# Nanobody substitutions against a DUF4279 domain-containing protein

Target, a DUF4279 domain-containing protein from Xanthomonadaceae: MSSSVCYASLAIYAKHDREAEIVDLLGSAPSLAGERRGTFSCIYSTRDVLEHASVEEHVQYLQEKFSDSTQALTRLSDEGCEIRVWIYFGVAQVNRAFVLQDGFIKWLSLFNADVCVDAWVELES

Starting nanobody (VHH), numbered sequentially along the chain: QVQLQESGGGLVQPGGSLRLSCAASGSTSNLANAGWYRQTPGNQRELVATISRSRITDYADSLKGRFTISRENAENTVYLQMNSLKPEDTAIYYCKYSAWKSGHDYDDYWGQGTQVTVSS

The two are predicted to dock like this:
């Protein structure tokens, strides 16, 4: 019986390459950055950062990592960047659930971020 | 579907220099960030340096000024110039490339590692 996979990322999407500015404002380099399909993306992933952690722990990690950067994220949003939290969520059993806590939701609202869940059924024999 | 070939490791005396290279082949059209990590026995693999396709770099604090990461995008090759080497730099050095899997996610590819040994 394998454990279910999950992790999260904070994604910042811009109309052009703003990587250097984003790194300076947030104080850390993204896990991955580049242009795809006319959009420039900076991805701050929790994959390989936490072992055996719940969705809740992954999103808490993101909030804690960027807690001192809330004003920078708000500025990026005001300047036209789209900000999104991705949740990657594998389901190996009949069902699986997670909770996004009120404090996390309120935090995201400060910079108009949304949440997208990329979910799949895990196949295991 | 990306294969990584590392080179440039070896034995060097304290104060010496080495240049590591890592060339990617295979399905290379979606390559993005590259990096170097190192590992000593009994410890977790630790970040040395990363470089984006736009050449924005990040370095572990303890290595500032001694190590320089660079890349040649046309050749899908990432380099690590290591100067003023110390015995504590002895480790297996691994290159990593990240490649877009979709517009919002990616896969990581790792080399098999190259040994760097700094001793008198």
């Amino acid at each position: 019986m394998s454990s279910s996979v999950c992790y999260a990322s904070l994604a910042i999407y811009a109309k052009h390459d703003r990587e250097a500015e984003i790194v300076d404002l947030l104080g850390s380099a993204p896990s991955l950055a580049g242009e795809r399909r006319g959009t420039f993306s900076c991805i701050y992933s929790t994959r390989d950062v936490l072992e055996h952690a719940s969705v809740e722990e992954h999103v808490q990690y993101l909030q804690e990592k960027f807690s001192d950067s809330t004003q920078a994220l708000t500025r990026l949003s005001d300047e036209g960047c789209e900000i999104r939290v991705w949740i990657y969520f594998g389901v190996a059993q009949v069902n699986r659930a997670f909770v996004l806590q009120d404090g996390f939701i309120k935090w995201l609202s400060l910079f108009n971020a949304d949440v997208c869940v990329d979910a799949w059924v895990e196949l295991e024999s | 579907q990306v294969q990584l070939q590392e080179s440039g490791g070896g034995l060097v005396q304290p104060g010496g220099s080495l240049r590591l290279s890592c060339a990617a082949s295979g399905s290379t059209s979606n390559l993005a960030n590259a990096g170097w990590y190192r590992q000593t026995p009994g410890n977790q693999r630790e970040l040395v340096a990363t470089i984006s396709r736009s050449r924005i770099t990040d370095y572990a604090d303890s290595l500032k000024g001694r190590f320089t990461i660079s890349r040649e995008n046309a050749e899908n090759t990432v380099y690590l110039q290591m100067n003023s080497l110390k015995p504590e730099d002895t480790a297996i050095y691994y290159c990593k490339y990240s490649a877009w899997k979709s517009g919002h996610d990616y896969d990581d590819y790792w080399g098999q590692g190259t040994q760097v040994t700094v001793s008198s």

All structures and effects described here were predicted, and none came from binding measurements.

## Asp58Leu and Tyr106Arg

In the starting design, the first template, CDR2 Asp58 lay against target Ala29. CDR3 Tyr106 rested on target Ser31, Leu32, Ser45 and Arg47, with a backbone hydrogen bond to Arg47. The two substitutions were predicted to diminish binding. Leu58 added contact with target Ser28, and Arg106 hydrogen-bonded to target Ser45 and Arg47 but no longer packed against them. Polar bonds may have been a poor trade for the ring.

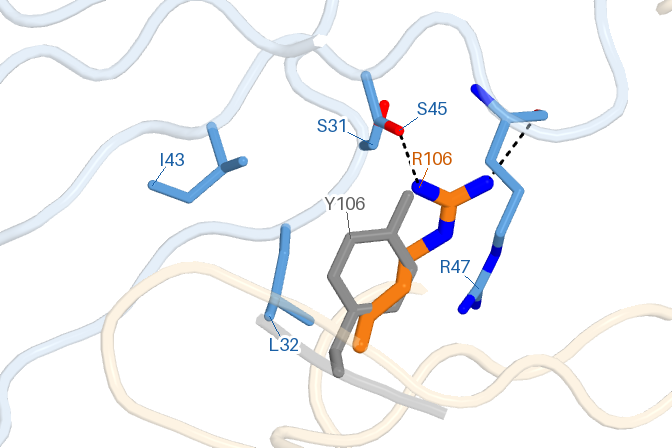
Tyr106Arg beside target Leu32, Ser45 and Arg47, with the old side chain gray, the new one orange and target residues blue. Only one of the repeated predictions is pictured each time, with dashes for its possible hydrogen bonds; the text follows the consensus of the predictions, so the two can differ.

## Ser54Thr and Asp105Gly

CDR2 Ser54 hydrogen-bonded to target Asp17. CDR3 Asp105 hydrogen-bonded to target Tyr7, formed a salt bridge with Arg47 and touched Tyr88. Predicted binding was sharply reduced, and the variant could not be placed reliably. Glycine removes the side chain and loosens the backbone, a plausible cost, though Thr54 may have contributed.

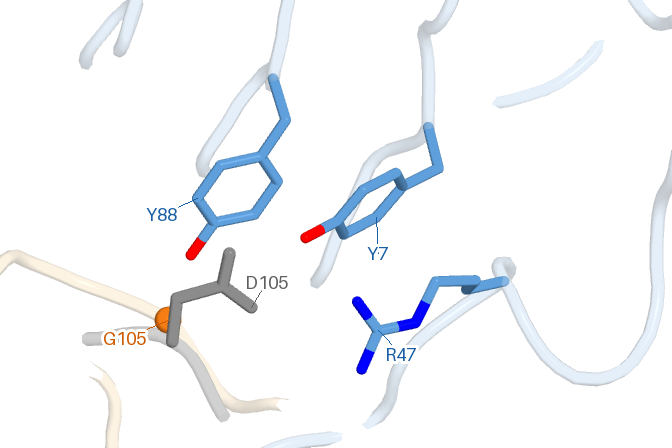
Asp105Gly with target Tyr7, Arg47 and Tyr88.

## Ser102Asn and Tyr106Phe

CDR3 Ser102 only grazed target Arg36, while the binder's Tyr106 covered the patch around target Leu32 and Arg47. The result was a predicted loss. Asn102 stayed peripheral and Phe106 kept the tyrosine's contacts, so the contacts offered no explanation.

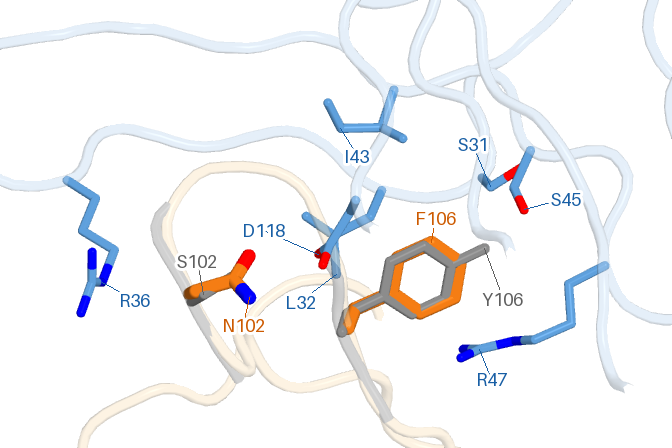
Tyr106Phe and Ser102Asn with target residues including Leu32, Arg36 and Arg47.

## Gly103Thr

Gly103, in CDR3, made only faint contact with target Tyr13, Arg36 and Ser41. Threonine was predicted to boost binding, and this variant became the template. The Thr103 backbone hydrogen-bonded to target Tyr13. A small branched side chain may have steadied the loop in a shape that allowed this bond.

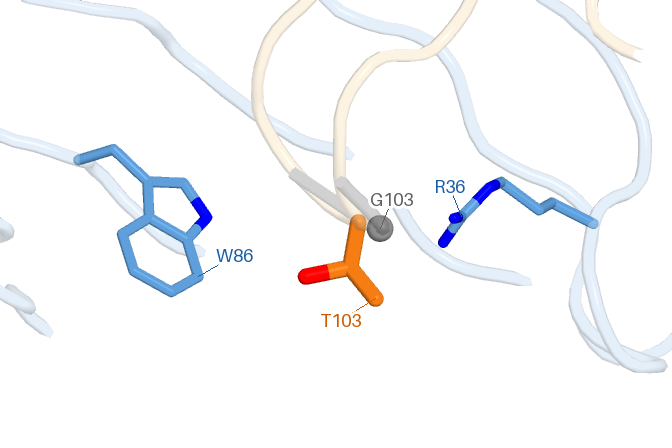
Gly103Thr near target Arg36 and Trp86.

## Thr103Arg

Arginine next replaced the binder's Thr103, whose backbone bonded to target Tyr13. Predicted binding was reduced. Arg103 touched target Thr39 and gave up the Tyr13 bond, while the binder's His104 and Tyr106 lost packing against target Asp118 and Ser31, respectively. The long side chain probably disturbed the seating of CDR3.

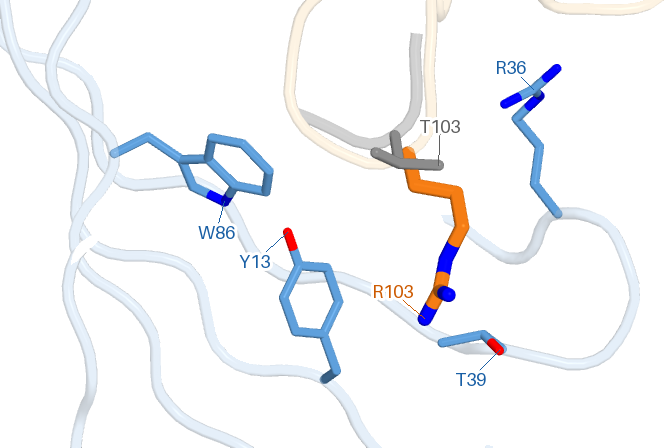
Thr103Arg with target Tyr13, Arg36, Thr39 and Trp86.

## Ile56Pro and Tyr106Glu

CDR2 Ile56 leaned on Glu19 and Ala20 in a target helix, and the binder's Tyr106 lay across target Leu32 and its neighbors. A large predicted loss followed, with no trustworthy model of the complex. Proline could have distorted CDR2, and glutamate would have put a charge against a hydrophobic side chain. Either might have been responsible.

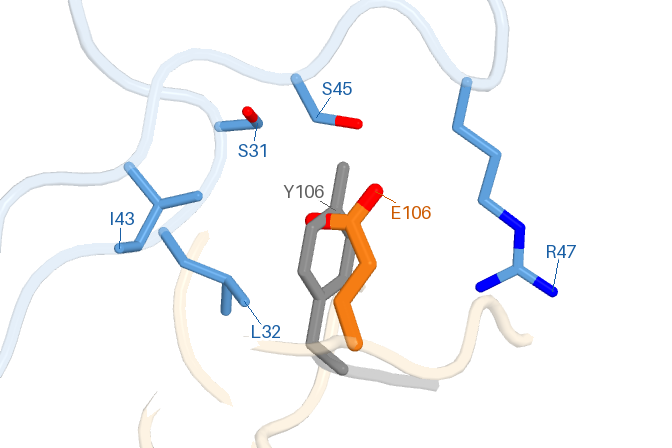
Tyr106Glu with target Ser31, Leu32, Ile43, Ser45 and Arg47.

## Ser102Glu and His104Ile

The binder's Ser102 brushed target Arg36. CDR3 His104 contacted target Trp86, Tyr88 and Asp118, hydrogen-bonding to Asp118 and, through its backbone, to Tyr88. Together, the substitutions were predicted to diminish binding greatly, and the binding position became uncertain. Isoleucine lacks histidine's flat ring and polar nitrogens, which seemed suited to this aromatic and acidic patch, but Glu102 could also have mattered.

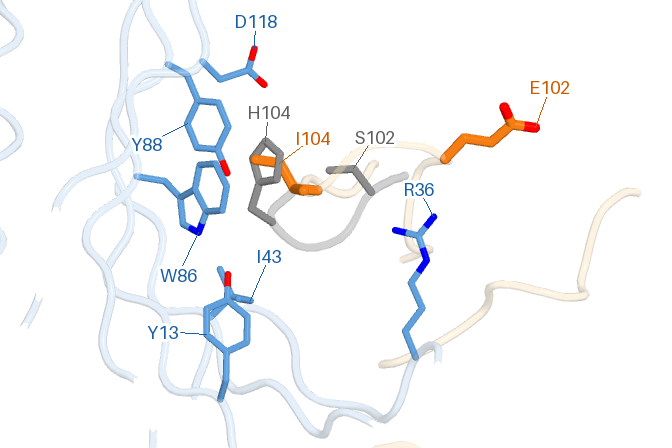
His104Ile and Ser102Glu with target residues including Arg36, Trp86, Tyr88 and Asp118.

## Ser102Gln and Thr103Ile

This variant changed adjacent CDR3 residues: Ser102, at the fringe of target Arg36, and Thr103, backbone-bonded to target Tyr13. Predicted binding was greatly reduced. Gln102 only skimmed target Arg36 and Asp118, and Ile103 touched Tyr13 without the hydrogen bond. Losing that bond was one possible cause.

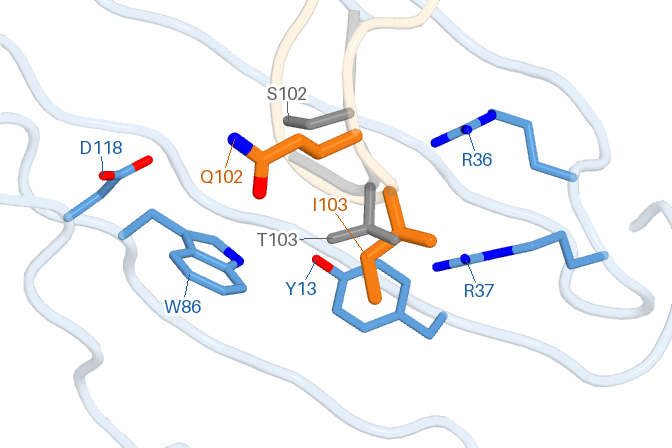
Thr103Ile and Ser102Gln near target Tyr13, Arg36, Trp86 and Asp118.

## Thr103Ile

Here isoleucine alone replaced the binder's Thr103, the partner of target Tyr13. It brought a large predicted loss, so this substitution could have accounted for the previous result. Yet Ile103 now kept the backbone bond and also packed against Tyr13, leaving the loss unexplained by contacts. Both residues are branched, so threonine's smaller size or its hydroxyl may have mattered.

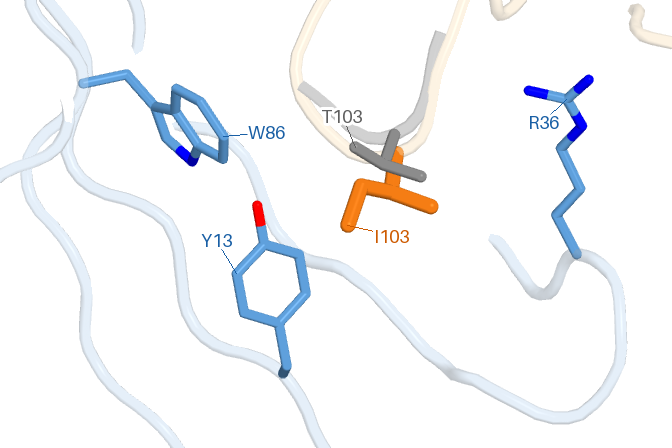
Thr103Ile with target Tyr13, Arg36 and Trp86.

## Ser52Lys and Thr103Tyr

CDR2 Ser52 hydrogen-bonded to target Glu19, as the CDR3 Thr103 backbone did to target Tyr13. This pair was predicted to diminish binding. Lys52 formed a salt bridge with Glu19, while Tyr103 lay against target Tyr13 and Trp86 and bonded through its backbone to Ser41. Although further contacts appeared, CDR1 Asn33 lost its bonds to the target backbone at Ser31 and Ala33, and the binder's Ser54 let go of target Asp17. The larger residues may have shifted the nanobody.

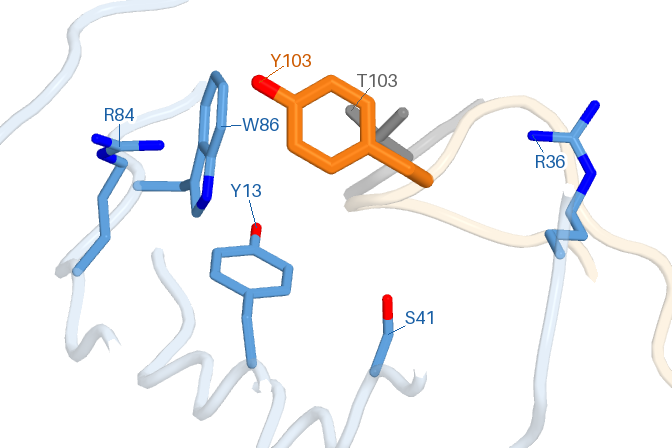
Thr103Tyr with target residues including Tyr13, Ser41 and Trp86.

## Ile56Met and Trp100Tyr

The binder's Ile56 touched target Glu19 and Ala20. CDR3 Trp100 spread over the target's strand residues Leu32, Ala33, Gly34, Arg36, Ser41 and Ile43. Predicted binding was reduced, although Met56 reached target Val23 and Tyr100 hydrogen-bonded to target Gly34 and Ser41. Tryptophan's broader ring may have covered this surface better, but the substitutions were not tested separately.

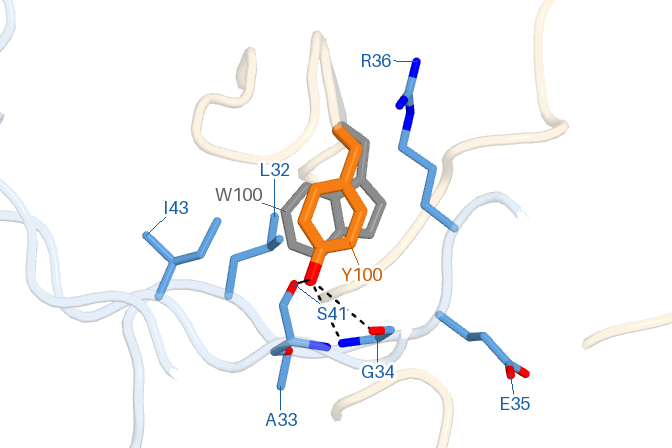
Trp100Tyr with target residues including Leu32, Gly34, Ser41 and Ile43.

## Tyr106Val

Valine replaced the binder's Tyr106, which spanned target Ser31, Leu32, Ser45 and Arg47. This single substitution gave a large predicted loss and no dependable binding geometry. Hydrophobicity alone was apparently insufficient, and valine was probably too short to cover the patch.

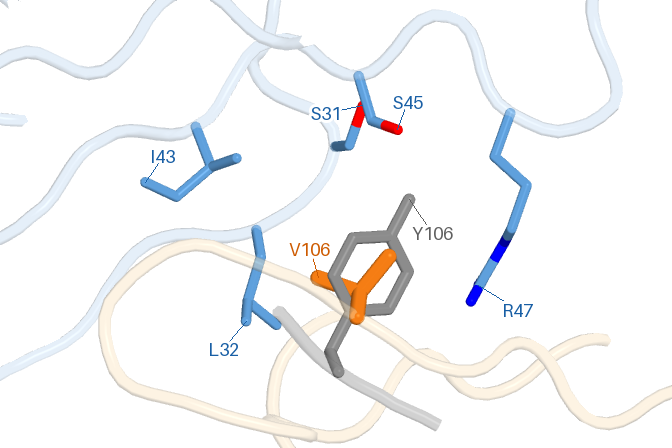
Tyr106Val with target Ser31, Leu32, Ile43, Ser45 and Arg47.

## Ser102Asn and Asp105Arg

The binder's Ser102 had slight contact with target Arg36, and its Asp105 engaged target Tyr7, Arg47 and Tyr88. Predicted binding was improved, and both substitutions entered the template. Arg105 traded the bonds to Tyr7 and Arg47 for a salt bridge with target Asp118, and lay along Tyr88 and Trp120. Asn102 remained marginal. Elsewhere in the binder, the Lys101 backbone bonded to target Arg36, Thr103 packed against target Tyr13, and Tyr106 left target Ser31. Arginine suits an acid flanked by aromatic rings and was the likelier contributor, though it was never tested alone.

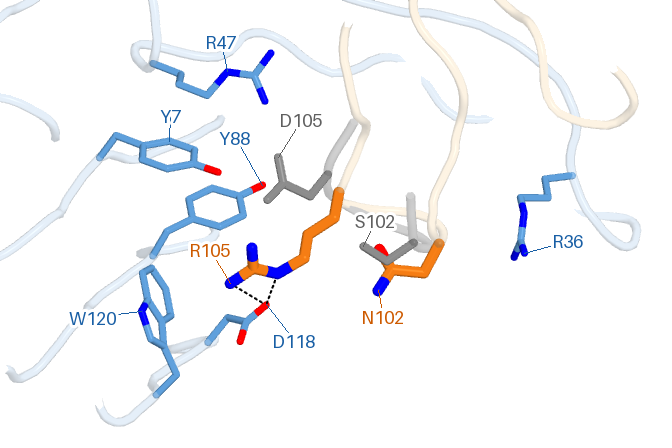
Asp105Arg and Ser102Asn with target residues including Arg36, Tyr88, Asp118 and Trp120.

## Ile56Gly and Tyr106Phe

In the new template, Ile56 still met target Glu19 and Ala20, and Tyr106 contacted target Leu32 and Arg47. The variant was predicted to diminish binding. Gly56 retained only a trace of contact with Glu19, whereas Phe106 kept the tyrosine's partners and added target Ser45. Lost packing against the helix was a likely cause, although phenylalanine had now appeared in both this loss and an earlier one.

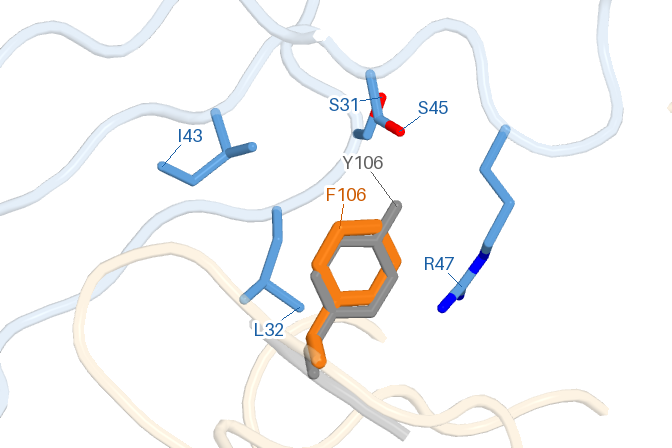
Tyr106Phe with target Ser31, Leu32, Ile43, Ser45 and Arg47.

## Trp100Lys and His104Tyr

The binder's Trp100 covered the target strands around Leu32 and Ile43, and its His104 sat against target Trp86, Tyr88 and Asp118. Predicted binding was severely reduced, and no credible arrangement of the complex emerged. Lysine would have replaced a broad ring with a thin, charged chain near target Arg36, and tyrosine may have been too long for the histidine's site. Their effects could not be separated.

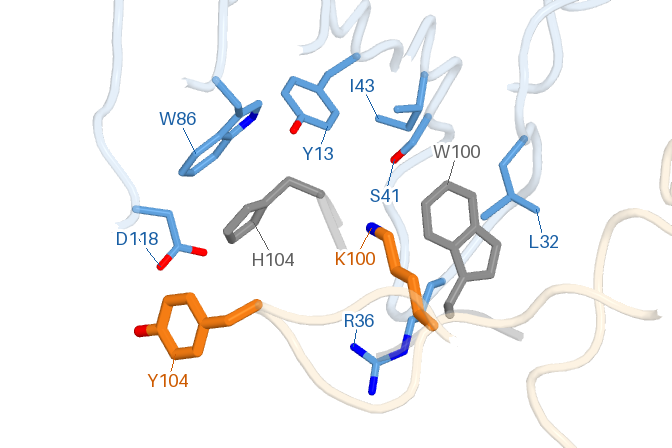
His104Tyr and Trp100Lys, with the variant laid onto the earlier design's pose, near target Leu32, Arg36, Trp86 and Asp118.

## Asp58Val and Tyr106Trp

The binder's Asp58 touched target Ala29, and its Tyr106 lay on target Leu32 and Arg47. These substitutions produced a predicted gain and were carried forward in the template. Val58 made little contact with Ala29. Trp106 kept the backbone bond to Arg47 and extended its packing to target Ile43 and Ser45. The larger ring plausibly filled the patch better, although removing the charge at position 58 may also have helped.

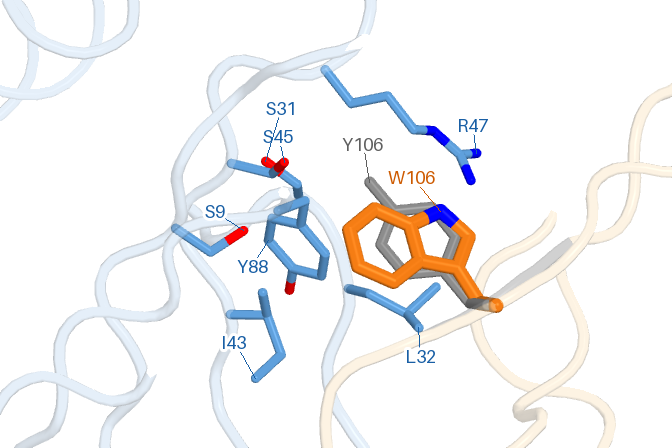
Tyr106Trp with target residues including Leu32, Ile43, Ser45 and Arg47.

## Ser52Gly and Asp108Pro

The binder's Ser52 hydrogen-bonded to target Glu19. CDR3 Asp108 formed a salt bridge with target Arg47 but also lay near the like-charged Asp48. The pair was predicted to diminish binding substantially. Gly52 lost its bond, and Pro108 merely touched Arg47. CDR2 gained packing against target Val23 and Ala29, but the binder's Asn33 and Ser54 lost bonds to target Ser31 and Asp17, respectively, and Trp100 left target Gly34. These losses apparently outweighed any relief of charge repulsion.

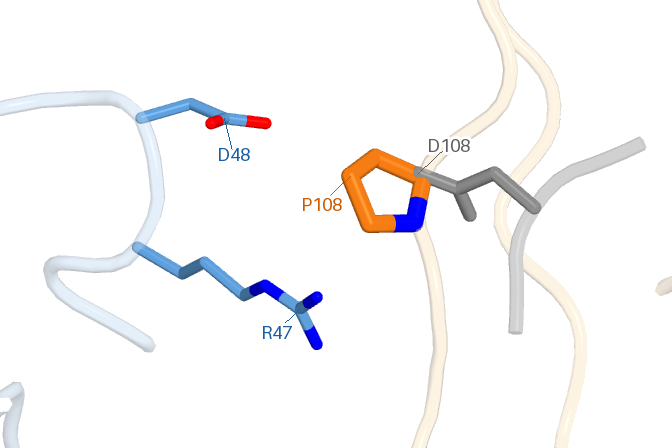
Asp108Pro with target Arg47 and Asp48.

## Ser54Thr

The binder's Ser54 now hydrogen-bonded to both Asp17 and Glu19 of the target. With threonine in its place, predicted binding was reduced. Thr54 held Glu19 but lost Asp17, perhaps because its methyl group restricted the hydroxyl's orientation. The template was kept.

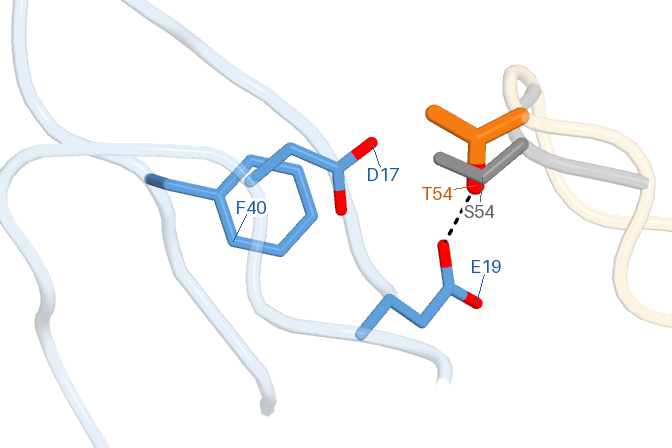
Ser54Thr with target Asp17, Glu19 and Phe40.

## The final design

The best design carried Asp58Val, Ser102Asn, Gly103Thr, Asp105Arg and Tyr106Trp. Its predicted binding was greatly improved over the start, and its interface was modelled with confidence.

Final sequence: QVQLQESGGGLVQPGGSLRLSCAASGSTSNLANAGWYRQTPGNQRELVATISRSRITVYADSLKGRFTISRENAENTVYLQMNSLKPEDTAIYYCKYSAWKNTHRWDDYWGQGTQVTVSS

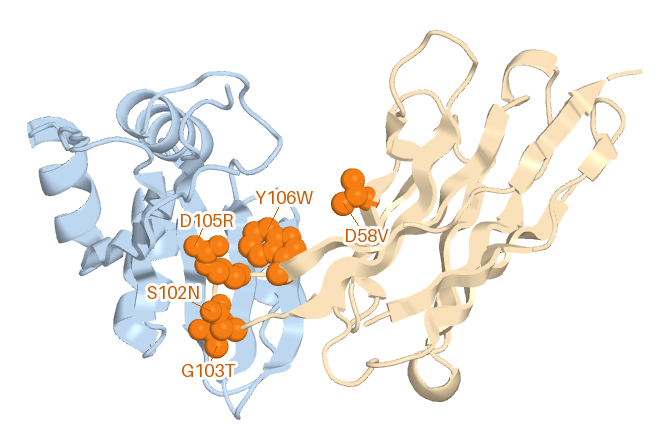
The whole final complex, with the target pale blue, the binder pale orange and side chains that differ from the start as orange spheres.

## What the predictions favored for this target

CDR3 carried most of the interface. The predictions favored broad aromatic rings at binder positions 100 and 106, with tryptophans covering the target's strands around Leu32 and Ile43. Between them, they favored a small, polar threonine at 103 beside target Tyr13, histidine at 104 against target Trp86, Tyr88 and Asp118, and arginine at 105, also paired with Asp118. The binder's Asp108 supplied a salt bridge to target Arg47.

In CDR2, the favored pattern was serine at 52 and 54 for the target's acidic Glu19 and Asp17, with isoleucine at 56 against the helix. CDR1 Ala32 and Asn33, never varied, met target Leu32 and the adjoining backbone. Binder positions 58 and 102 made little contact.

The clearest things to avoid, each tested alone, were valine at 106, isoleucine or arginine at 103, and threonine at 54. Paired substitutions also argued, less firmly, against charged residues at 100 or 106, replacing His104, and putting glycine or proline at contacting positions. New contacts often accompanied a predicted loss, so the predictions favored fuller packing that preserved the existing hydrogen bonds.